# Variants of a minibinder against a UspA family protein

The target is a nucleotide-binding universal stress protein of the UspA family, from Bacillota.

Target sequence: MPKFQTILVPVDGSVNSERALSYAAYLALQCSASIGVLHVVNLSSAVAAIGHVGTGGYIPDRVLDDIQEAGQSVIDEALKKIPPEVEAKGFLEIGSPKDIVVTFCAEKKYDVVIMGSRGLGTIEQLVLGSVSSYVLYHSNCPVMVVK

Starting minibinder, 94 residues: SDEVVLAMPIGEDTRLAALPDRDEDGNVVFKVIPIKKSDMKDAIDENGDEVTVIDYSLDDPDLVTLSYDEFDDYFGPEDATLVALLKATIKMLQ

Backbone model:
């Protein structure tokens, strides 16, 4: 029976998320696993764009298209960095990154989450960003955090 | 390259964290230690960014250091995914 088959990688276009994706690609090759690339558009930024359109709450089509295109571009750039031998799919979500990562992993039944963080701390101390620390303590599966 | 943390739930507010280290011969090993949500503290780093700090002790009596050959004996069969991940991670870091 396979030991793990599915790896979730949240990406945001940062160097740290790209390092996490590189780790995931290596592990996927070693273990014949597939990768889900997840990008979450920050809900606060989307709400700010919606709330300032001056049309009774409607978002201009151009603003919606720009948000979706920018988010999809993050996913497309990440997918290009995955070796073609690795099965990979991209997912775009809008909302709270930390909540979406945890619920997406659980609902899609991913075996492991690999994500980046700006810091892992020092001797006797772990120093994590708010998203990575939240996912570490709320995920029901193993979490790898990469500096 | 050796700055990764792997964590898995072992209780409601407790995680088992595996942190890479090297033995006397330079081989990658993992320090495995239980950490609790109550050990998490909100903080601001030197750049003004919000972070979470988790303190742990290298003198913790529950801390163990595991090499590649010790994972299967230490973890039960229900932890096969974690063992596979630890083994693959050692190869990646070597």
């Amino acid at each position: 029976m396979p030991k793990f088959q599915t790896i979730l990688v949240p990406v945001d276009g940062s160097v740290n998320s790209e390092r996490a994706l590189s780790y995931a690609a290596y592990l996927a090759l070693q273990c014949s696993a597939s990768i889900g690339v997840l990008h979450v558009v920050n809900l606060s930024s989307a709400v700010a764009a919606i709330g300032h359109v001056g049309t009774g709450g409607y978002i201009p089509d151009r603003v919606l298209d720009d948000i979706q295109e920018a988010g999809q571009s993050v996913i497309d750039e990440a997918l290009k960095k995955i070796p073609p031998e690795v099965e990979a799919k991209g997912f775009l979500e809008i909302g709270s990154p930390k909540d979406i990562v945890v619920t997406f992993c659980a609902e899609k039944k991913y075996d492991v989450v690999i994500m980046g963080s700006r810091g892992l701390g020092t001797i006797e101390q772990l120093v994590l960003g708010s998203v990575s620390s939240y996912v570490l303590y709320h995920s029901n599966c193993p979490v790898m955090v990469v500096k | 390259s050796d700055e990764v943390v792997l964590a898995m739930p072992i209780g409601e507010d407790t995680r088992l964290a595996a942190l890479p280290d090297r033995d006397e011969d330079g081989n990658v090993v993992f320090k495995v230690i239980p950490i609790k949500k109550s050990d998490m503290k909100d903080a601001i780093d030197e750049n003004g960014d919000e972070v979470t700090v988790i303190d742990y002790s290298l003198d913790d009596p529950d801390l163990v250091t595991l090499s590649y050959d010790e994972f299967d004996d230490y973890f039960g069969p229900e932890d096969a995914t974690l063992v596979a991940l630890l083994k693959a991670t050692i190869k990646m870091l070597q």

Every structure and every shift in binding described here is a computational prediction, and none has been checked by experiment.

1. Q: What does L to P at position 6, in the binder's first strand, do?

A: The variant ranks about level with the starting design, which remains the incumbent. Binder L6 rests against target M144, whereas P6 only grazes M144 and V143. Elsewhere, binder T81 picks up target P142. Proline usually suits a strand poorly, and the contacts do not make clear why it is tolerated here.

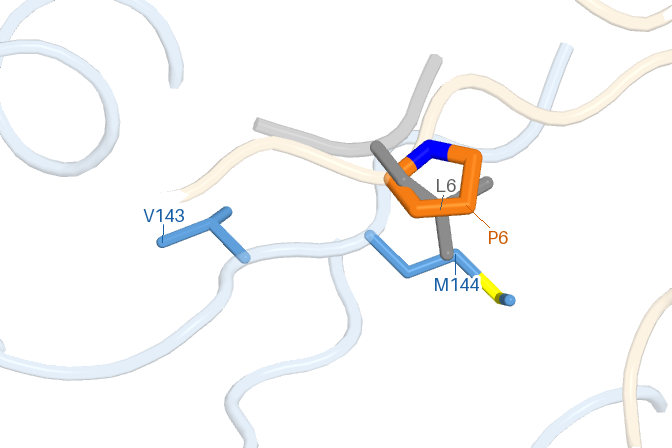
L to P at binder position 6, with the old side chain in gray, the new one in orange, and target V143 and M144 in blue. These views use one predicted model apiece and draw its polar contacts as dashes; some don't hold up in repeat predictions, and the text doesn't count them.

2. Q: How does E to N at position 3, in the binder's opening loop, fare?

A: Predicted binding is essentially unchanged, and the edit is not kept. Binder E3 forms a salt bridge with target K147. Neutral N3 gives that up but still lies against K147 and keeps the backbone hydrogen bond to it, which suggests that the charge pairing adds little.

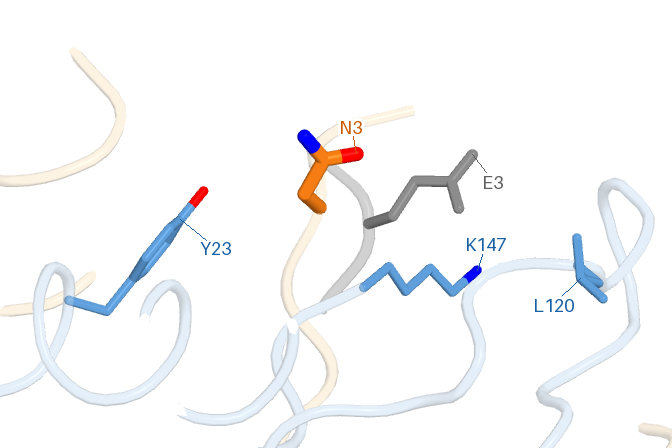
E to N at binder position 3, with target Y23, L120 and K147.

3. Q: What follows from L to Y at position 85, in the binder's second helix?

A: There is no clear predicted gain or loss, so L85 stays. The leucine sits among target F4, V112 and M144. The larger tyrosine keeps V112 and exchanges the other two for target I7, L27 and C31. One set of nonpolar partners appears to be worth about as much as the other.

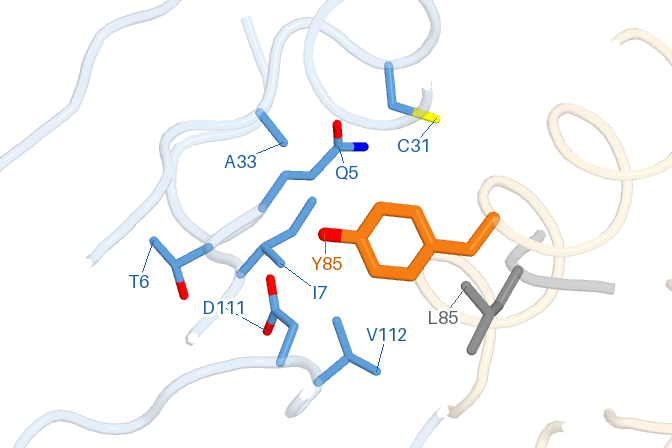
L to Y at binder position 85, with target residues including I7, C31 and V112.

4. Q: Further along that helix, what is the effect of M to V at position 92?

A: The two designs are comparable by the score, and the incumbent stands. Binder M92 lies against target Y23 and Y26. V92 retains both and adds target L27 and Q30, while binder I54 meets target L136 and binder L85 meets target P142. A longer list of contacts need not mean better predicted binding.

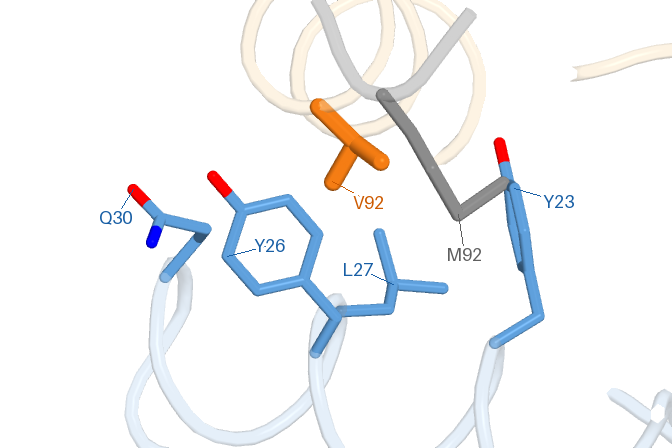
M to V at binder position 92, with target Y23, Y26, L27 and Q30.

5. Q: Where does V to K at position 5, in the first strand, rank?

A: It ranks alongside the incumbent and is set aside. Like the valine, binder K5 touches target L126 and makes a backbone hydrogen bond with target V145, although neighbouring binder V4 loses target V146. The long hydrocarbon stem of lysine may stand in for the valine side chain.

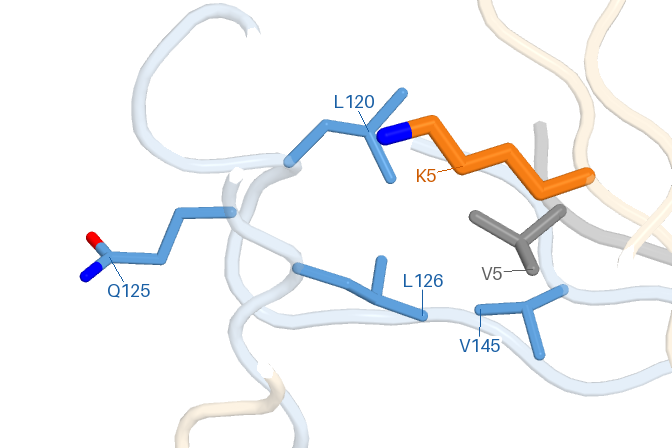
V to K at binder position 5, with target L120, Q125, L126 and V145.

6. Q: What happens with R to Q at position 15, in the second strand?

A: The prediction hardly moves, and R15 is retained. Binder R15 hydrogen bonds to the backbone of target L136 and Y137 and also leans on Y137. Glutamine loses that packing but preserves the hydrogen bonds, so a neutral donor seems able to do the job of the charged one.

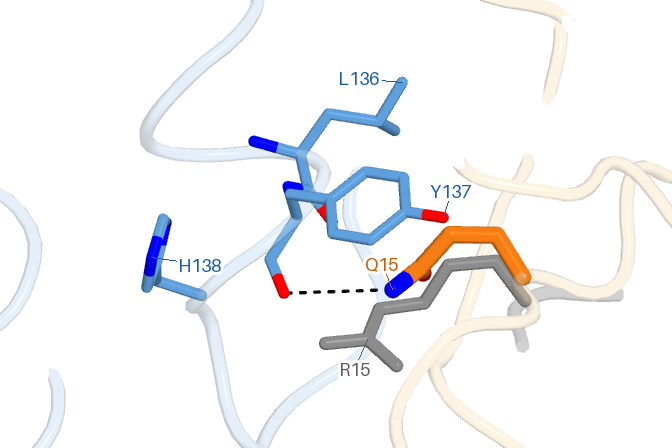
R to Q at binder position 15, with target L136, Y137 and H138.

7. Q: How does D to P at position 2, in the opening loop, compare?

A: This variant is predicted to bind better and becomes the incumbent. Binder D2 has no consistent partner, while P2 lightly brushes target L120, G121, T122, L126 and K147. Nearby, binder S1 gains a hydrogen bond to target K147, and binder V5 settles against target V145. Because proline restricts the backbone and its own contacts are faint, it may act mainly by steadying the start of the chain against the target.

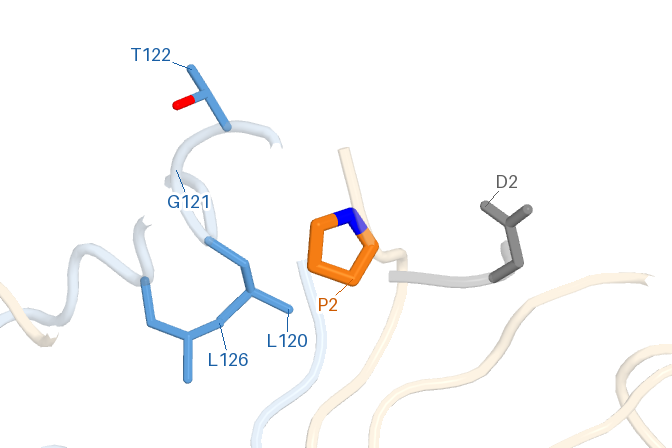
D to P at binder position 2, with the old binder laid onto the new pose beside target L120, G121, T122 and L126.

8. Q: With P2 in place, what does V to L at position 53, in the fifth strand, do?

A: The result is effectively a tie, leaving the incumbent as it is. Binder V53 contacts target Q125. The longer leucine also reaches target V127, and binder I54 comes to rest on target L126, but this extra packing brings no evident advantage.

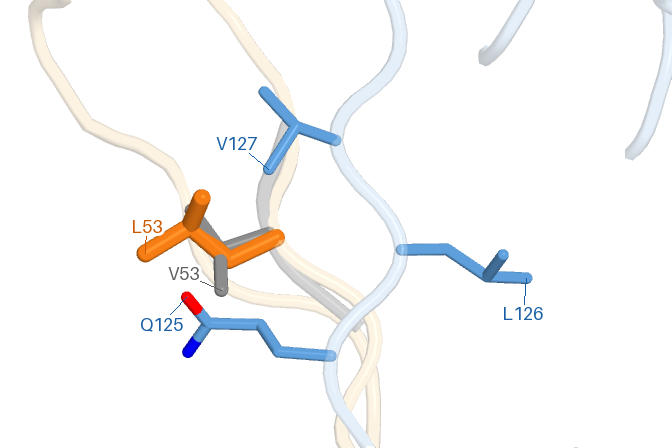
V to L at binder position 53, with target Q125, L126 and V127.

9. Q: What comes of M to Q at position 92?

A: The edit brings a predicted loss and is dropped. In the incumbent, binder M92 lies against target Y23, Y26 and L27, and Q92 keeps only the tyrosines. Binder V51 gains target R118, but binder S1, V5 and L19 lose their respective contacts with target K147, V145 and L126 (for V5, just the packing). Since valine was tolerated here in the starting design, the likely problem is a polar amide on a hydrophobic patch.

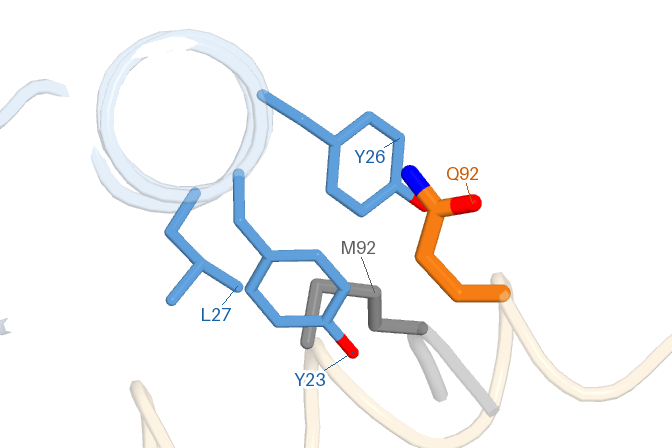
M to Q at binder position 92, with target Y23, Y26 and L27.

10. Q: How does the design respond to Y to F at position 56, in the loop after the fifth strand?

A: Its rank holds steady, and the edit is not carried forward. Binder Y56 lies across target E124, Q125 and L126 and shares a backbone hydrogen bond with E124. F56 keeps that bond but packs only against L126, while binder P2 and L19 both pick up target I123. The tyrosine hydroxyl looks dispensable.

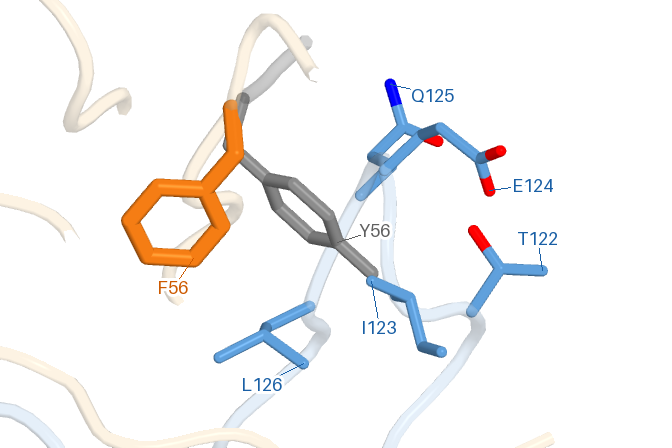
Y to F at binder position 56, with target T122 through L126.

11. Q: What is the outcome of P to G at position 2?

A: The variant is inferior by the score, so P2 stays. Of the proline's light contacts, glycine retains only a brush with target K147. Binder S1 loses its hydrogen bond to K147, and binder V5 and L19 stop packing against target V145 and L126, respectively. Glycine is the most flexible residue, and with aspartate also ranking below proline, a constrained backbone is a plausible preference here.

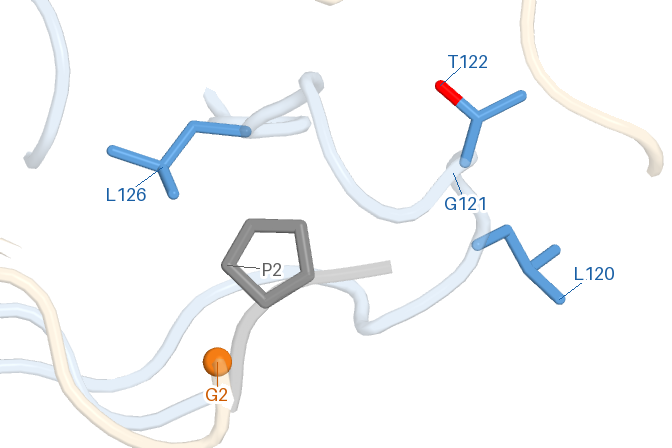
P to G at binder position 2, with target L120, G121, T122 and L126.

12. Q: What does L to A at position 19, in the second strand, bring?

A: It brings a large predicted loss, and L19 is kept. The leucine reaches target L126, whereas alanine has no lasting contact with the target. The hydrogen bond from binder S1 to target K147 goes, as does the packing of binder V5 on target V145. New contacts from binder V4, Y56 and L85 to target M144, K147 and P142, respectively, do not compensate. Shortening the side chain may leave a hydrophobic gap beside target L126, and it may also weaken the binder's own packing.

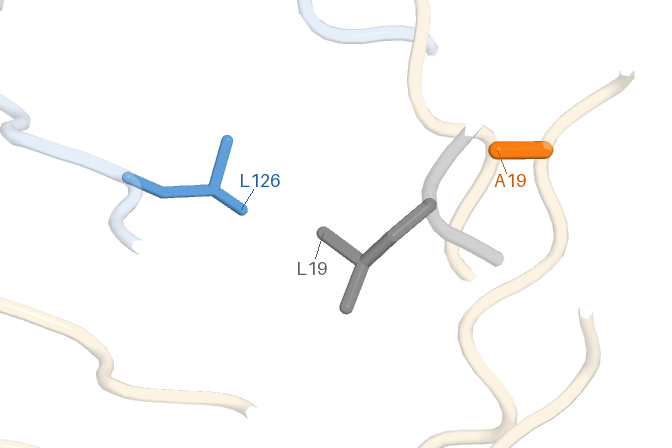
L to A at binder position 19, with target L126.

13. Q: How does Y to E at position 56 fare?

A: It is predicted to bind about as well as the incumbent, which stays. Binder E56 keeps the backbone hydrogen bond with target E124 and still touches target E124 and L126, though no longer Q125. Binder P2 gains target I123. Tyrosine, phenylalanine and glutamate all rank alike, suggesting that their shared backbone bond matters more than an aromatic ring.

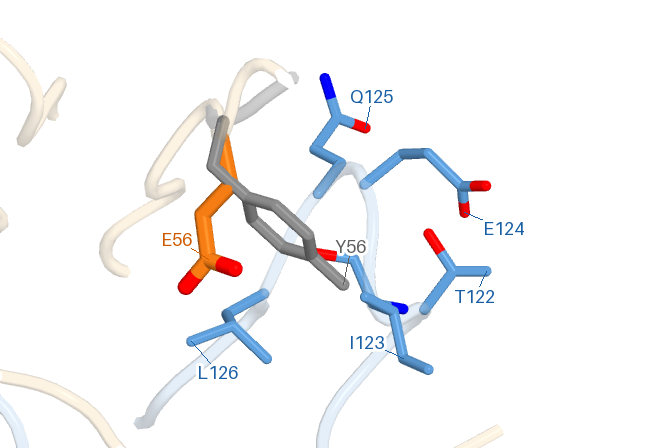
Y to E at binder position 56, with target T122 through L126.

14. Q: What is the effect of L to P at position 82, in the second helix?

A: This variant ranks lower and is discarded. Neither residue holds a consistent contact with the target. Binder S1 trades its hydrogen bond to target K147 for contact with target I123, and binder V4 gains target M144, while binder V5 and L19 lose their packing on target V145 and L126. Proline lacks the backbone NH that a helix relies on, so the cost may come indirectly from a disturbed helix.

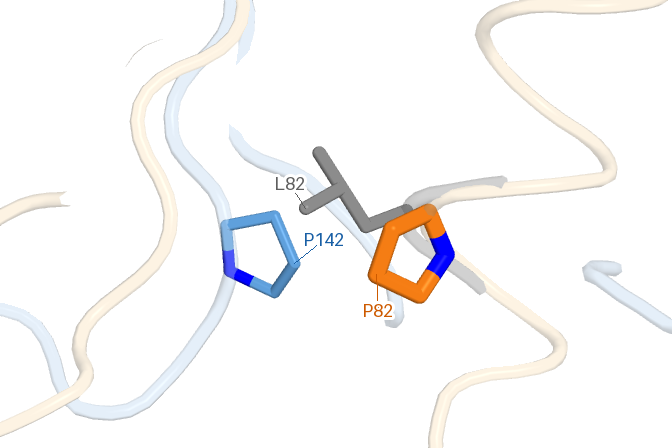
L to P at binder position 82, with target P142.

15. Q: What is the effect of L to F at position 82?

A: The edit gives a predicted gain, and this variant is the new incumbent. Where binder L82 has no steady partner, F82 rests on target P142. Binder V4 also gains target M144, and binder R15 packs against target L136. Aromatic rings often stack well on proline, and phenylalanine probably supplies the reach that leucine lacks while remaining compatible with a helix.

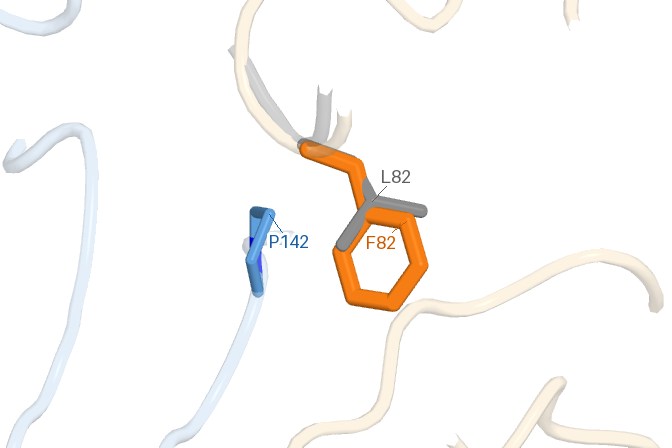
L to F at binder position 82, with target P142.

16. Q: With P2 and F82 in place, where does I to T at position 54, in the fifth strand, rank?

A: It comes out about even, so I54 remains. Both residues make a backbone hydrogen bond with target L126, and threonine adds a hydrogen bond to target Y137. Binder K37 gains one to target H138, and binder V51 and V53 pick up target L128 and V127. Against that, binder V5 loses target L120, and binder L19 and Y56 lose target L126. These changes may simply cancel.

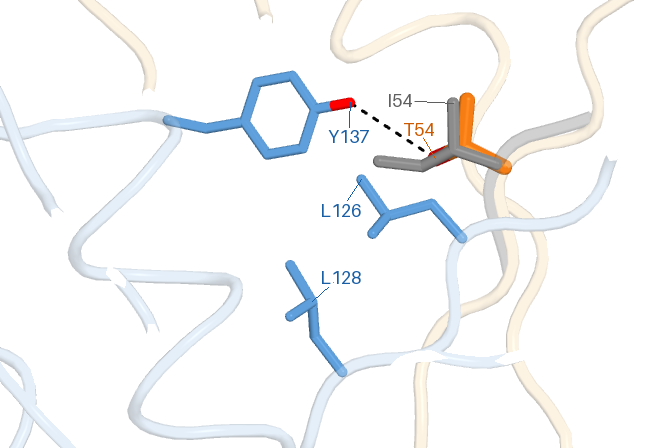
I to T at binder position 54, with target L126, L128 and Y137.

17. Q: What happens with I to G at position 54?

A: Predicted binding stays much the same, and the incumbent is unchanged. The backbone hydrogen bond to target L126 survives without any side chain. Binder K37 again bonds to target H138, while binder V5 stops packing on target V145, and binder L19 and Y56 lose target L126. Position 54 seems to work chiefly through its backbone. The result also hints that the lost L126 contact alone cannot explain the large cost of alanine at binder position 19.

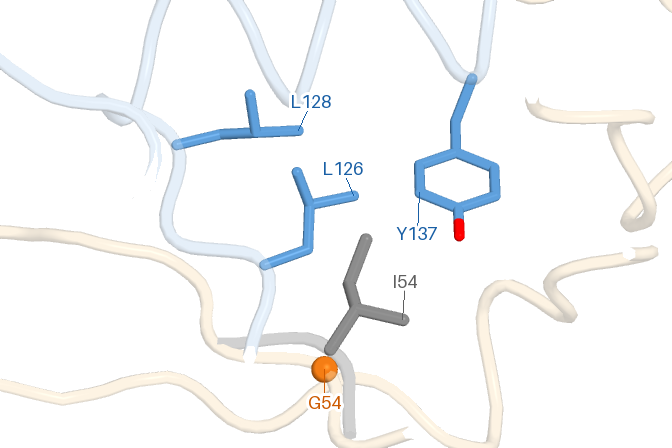
I to G at binder position 54, with target L126, L128 and Y137.

The best design overall carries D to P at position 2 and L to F at position 82. It ranks far higher than the starting design, and its interface is predicted with confidence.

Final sequence: SPEVVLAMPIGEDTRLAALPDRDEDGNVVFKVIPIKKSDMKDAIDENGDEVTVIDYSLDDPDLVTLSYDEFDDYFGPEDATFVALLKATIKMLQ

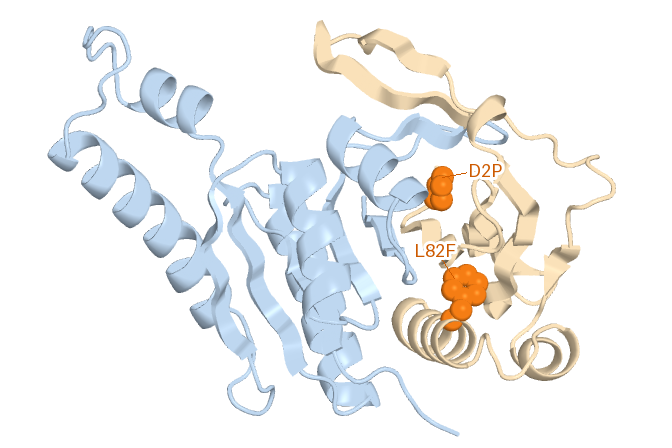
The whole final complex, with the target in pale blue, the binder in pale orange and the side chains that differ from the start as orange spheres.

For this target, the predictions favor a binder that pairs backbone to backbone along two stretches. Binder E3, V5 and A7 bond to target K147, V145 and V143, while binder T52, I54 and Y56 bond to target L128, L126 and E124. The edits tried at binder positions 3, 5, 54 and 56 keep these bonds and change the ranking little, so side chains there appear to have some freedom. Binder position 15 likewise accepts either arginine or glutamine as a donor to the backbone of target L136 and Y137.

Around that framework, the predictions favor a rigid proline at binder position 2, the bulk of leucine at position 19 beside target L126, and phenylalanine at position 82 against target P142. Binder position 92 suits a nonpolar residue, methionine or valine, facing target Y23 and Y26, and position 85 takes leucine or tyrosine near target V112. The binder choices they disfavor are glycine or aspartate at position 2, proline in the helix at position 82, polar glutamine at position 92 and, most strongly, shrinking position 19 to alanine.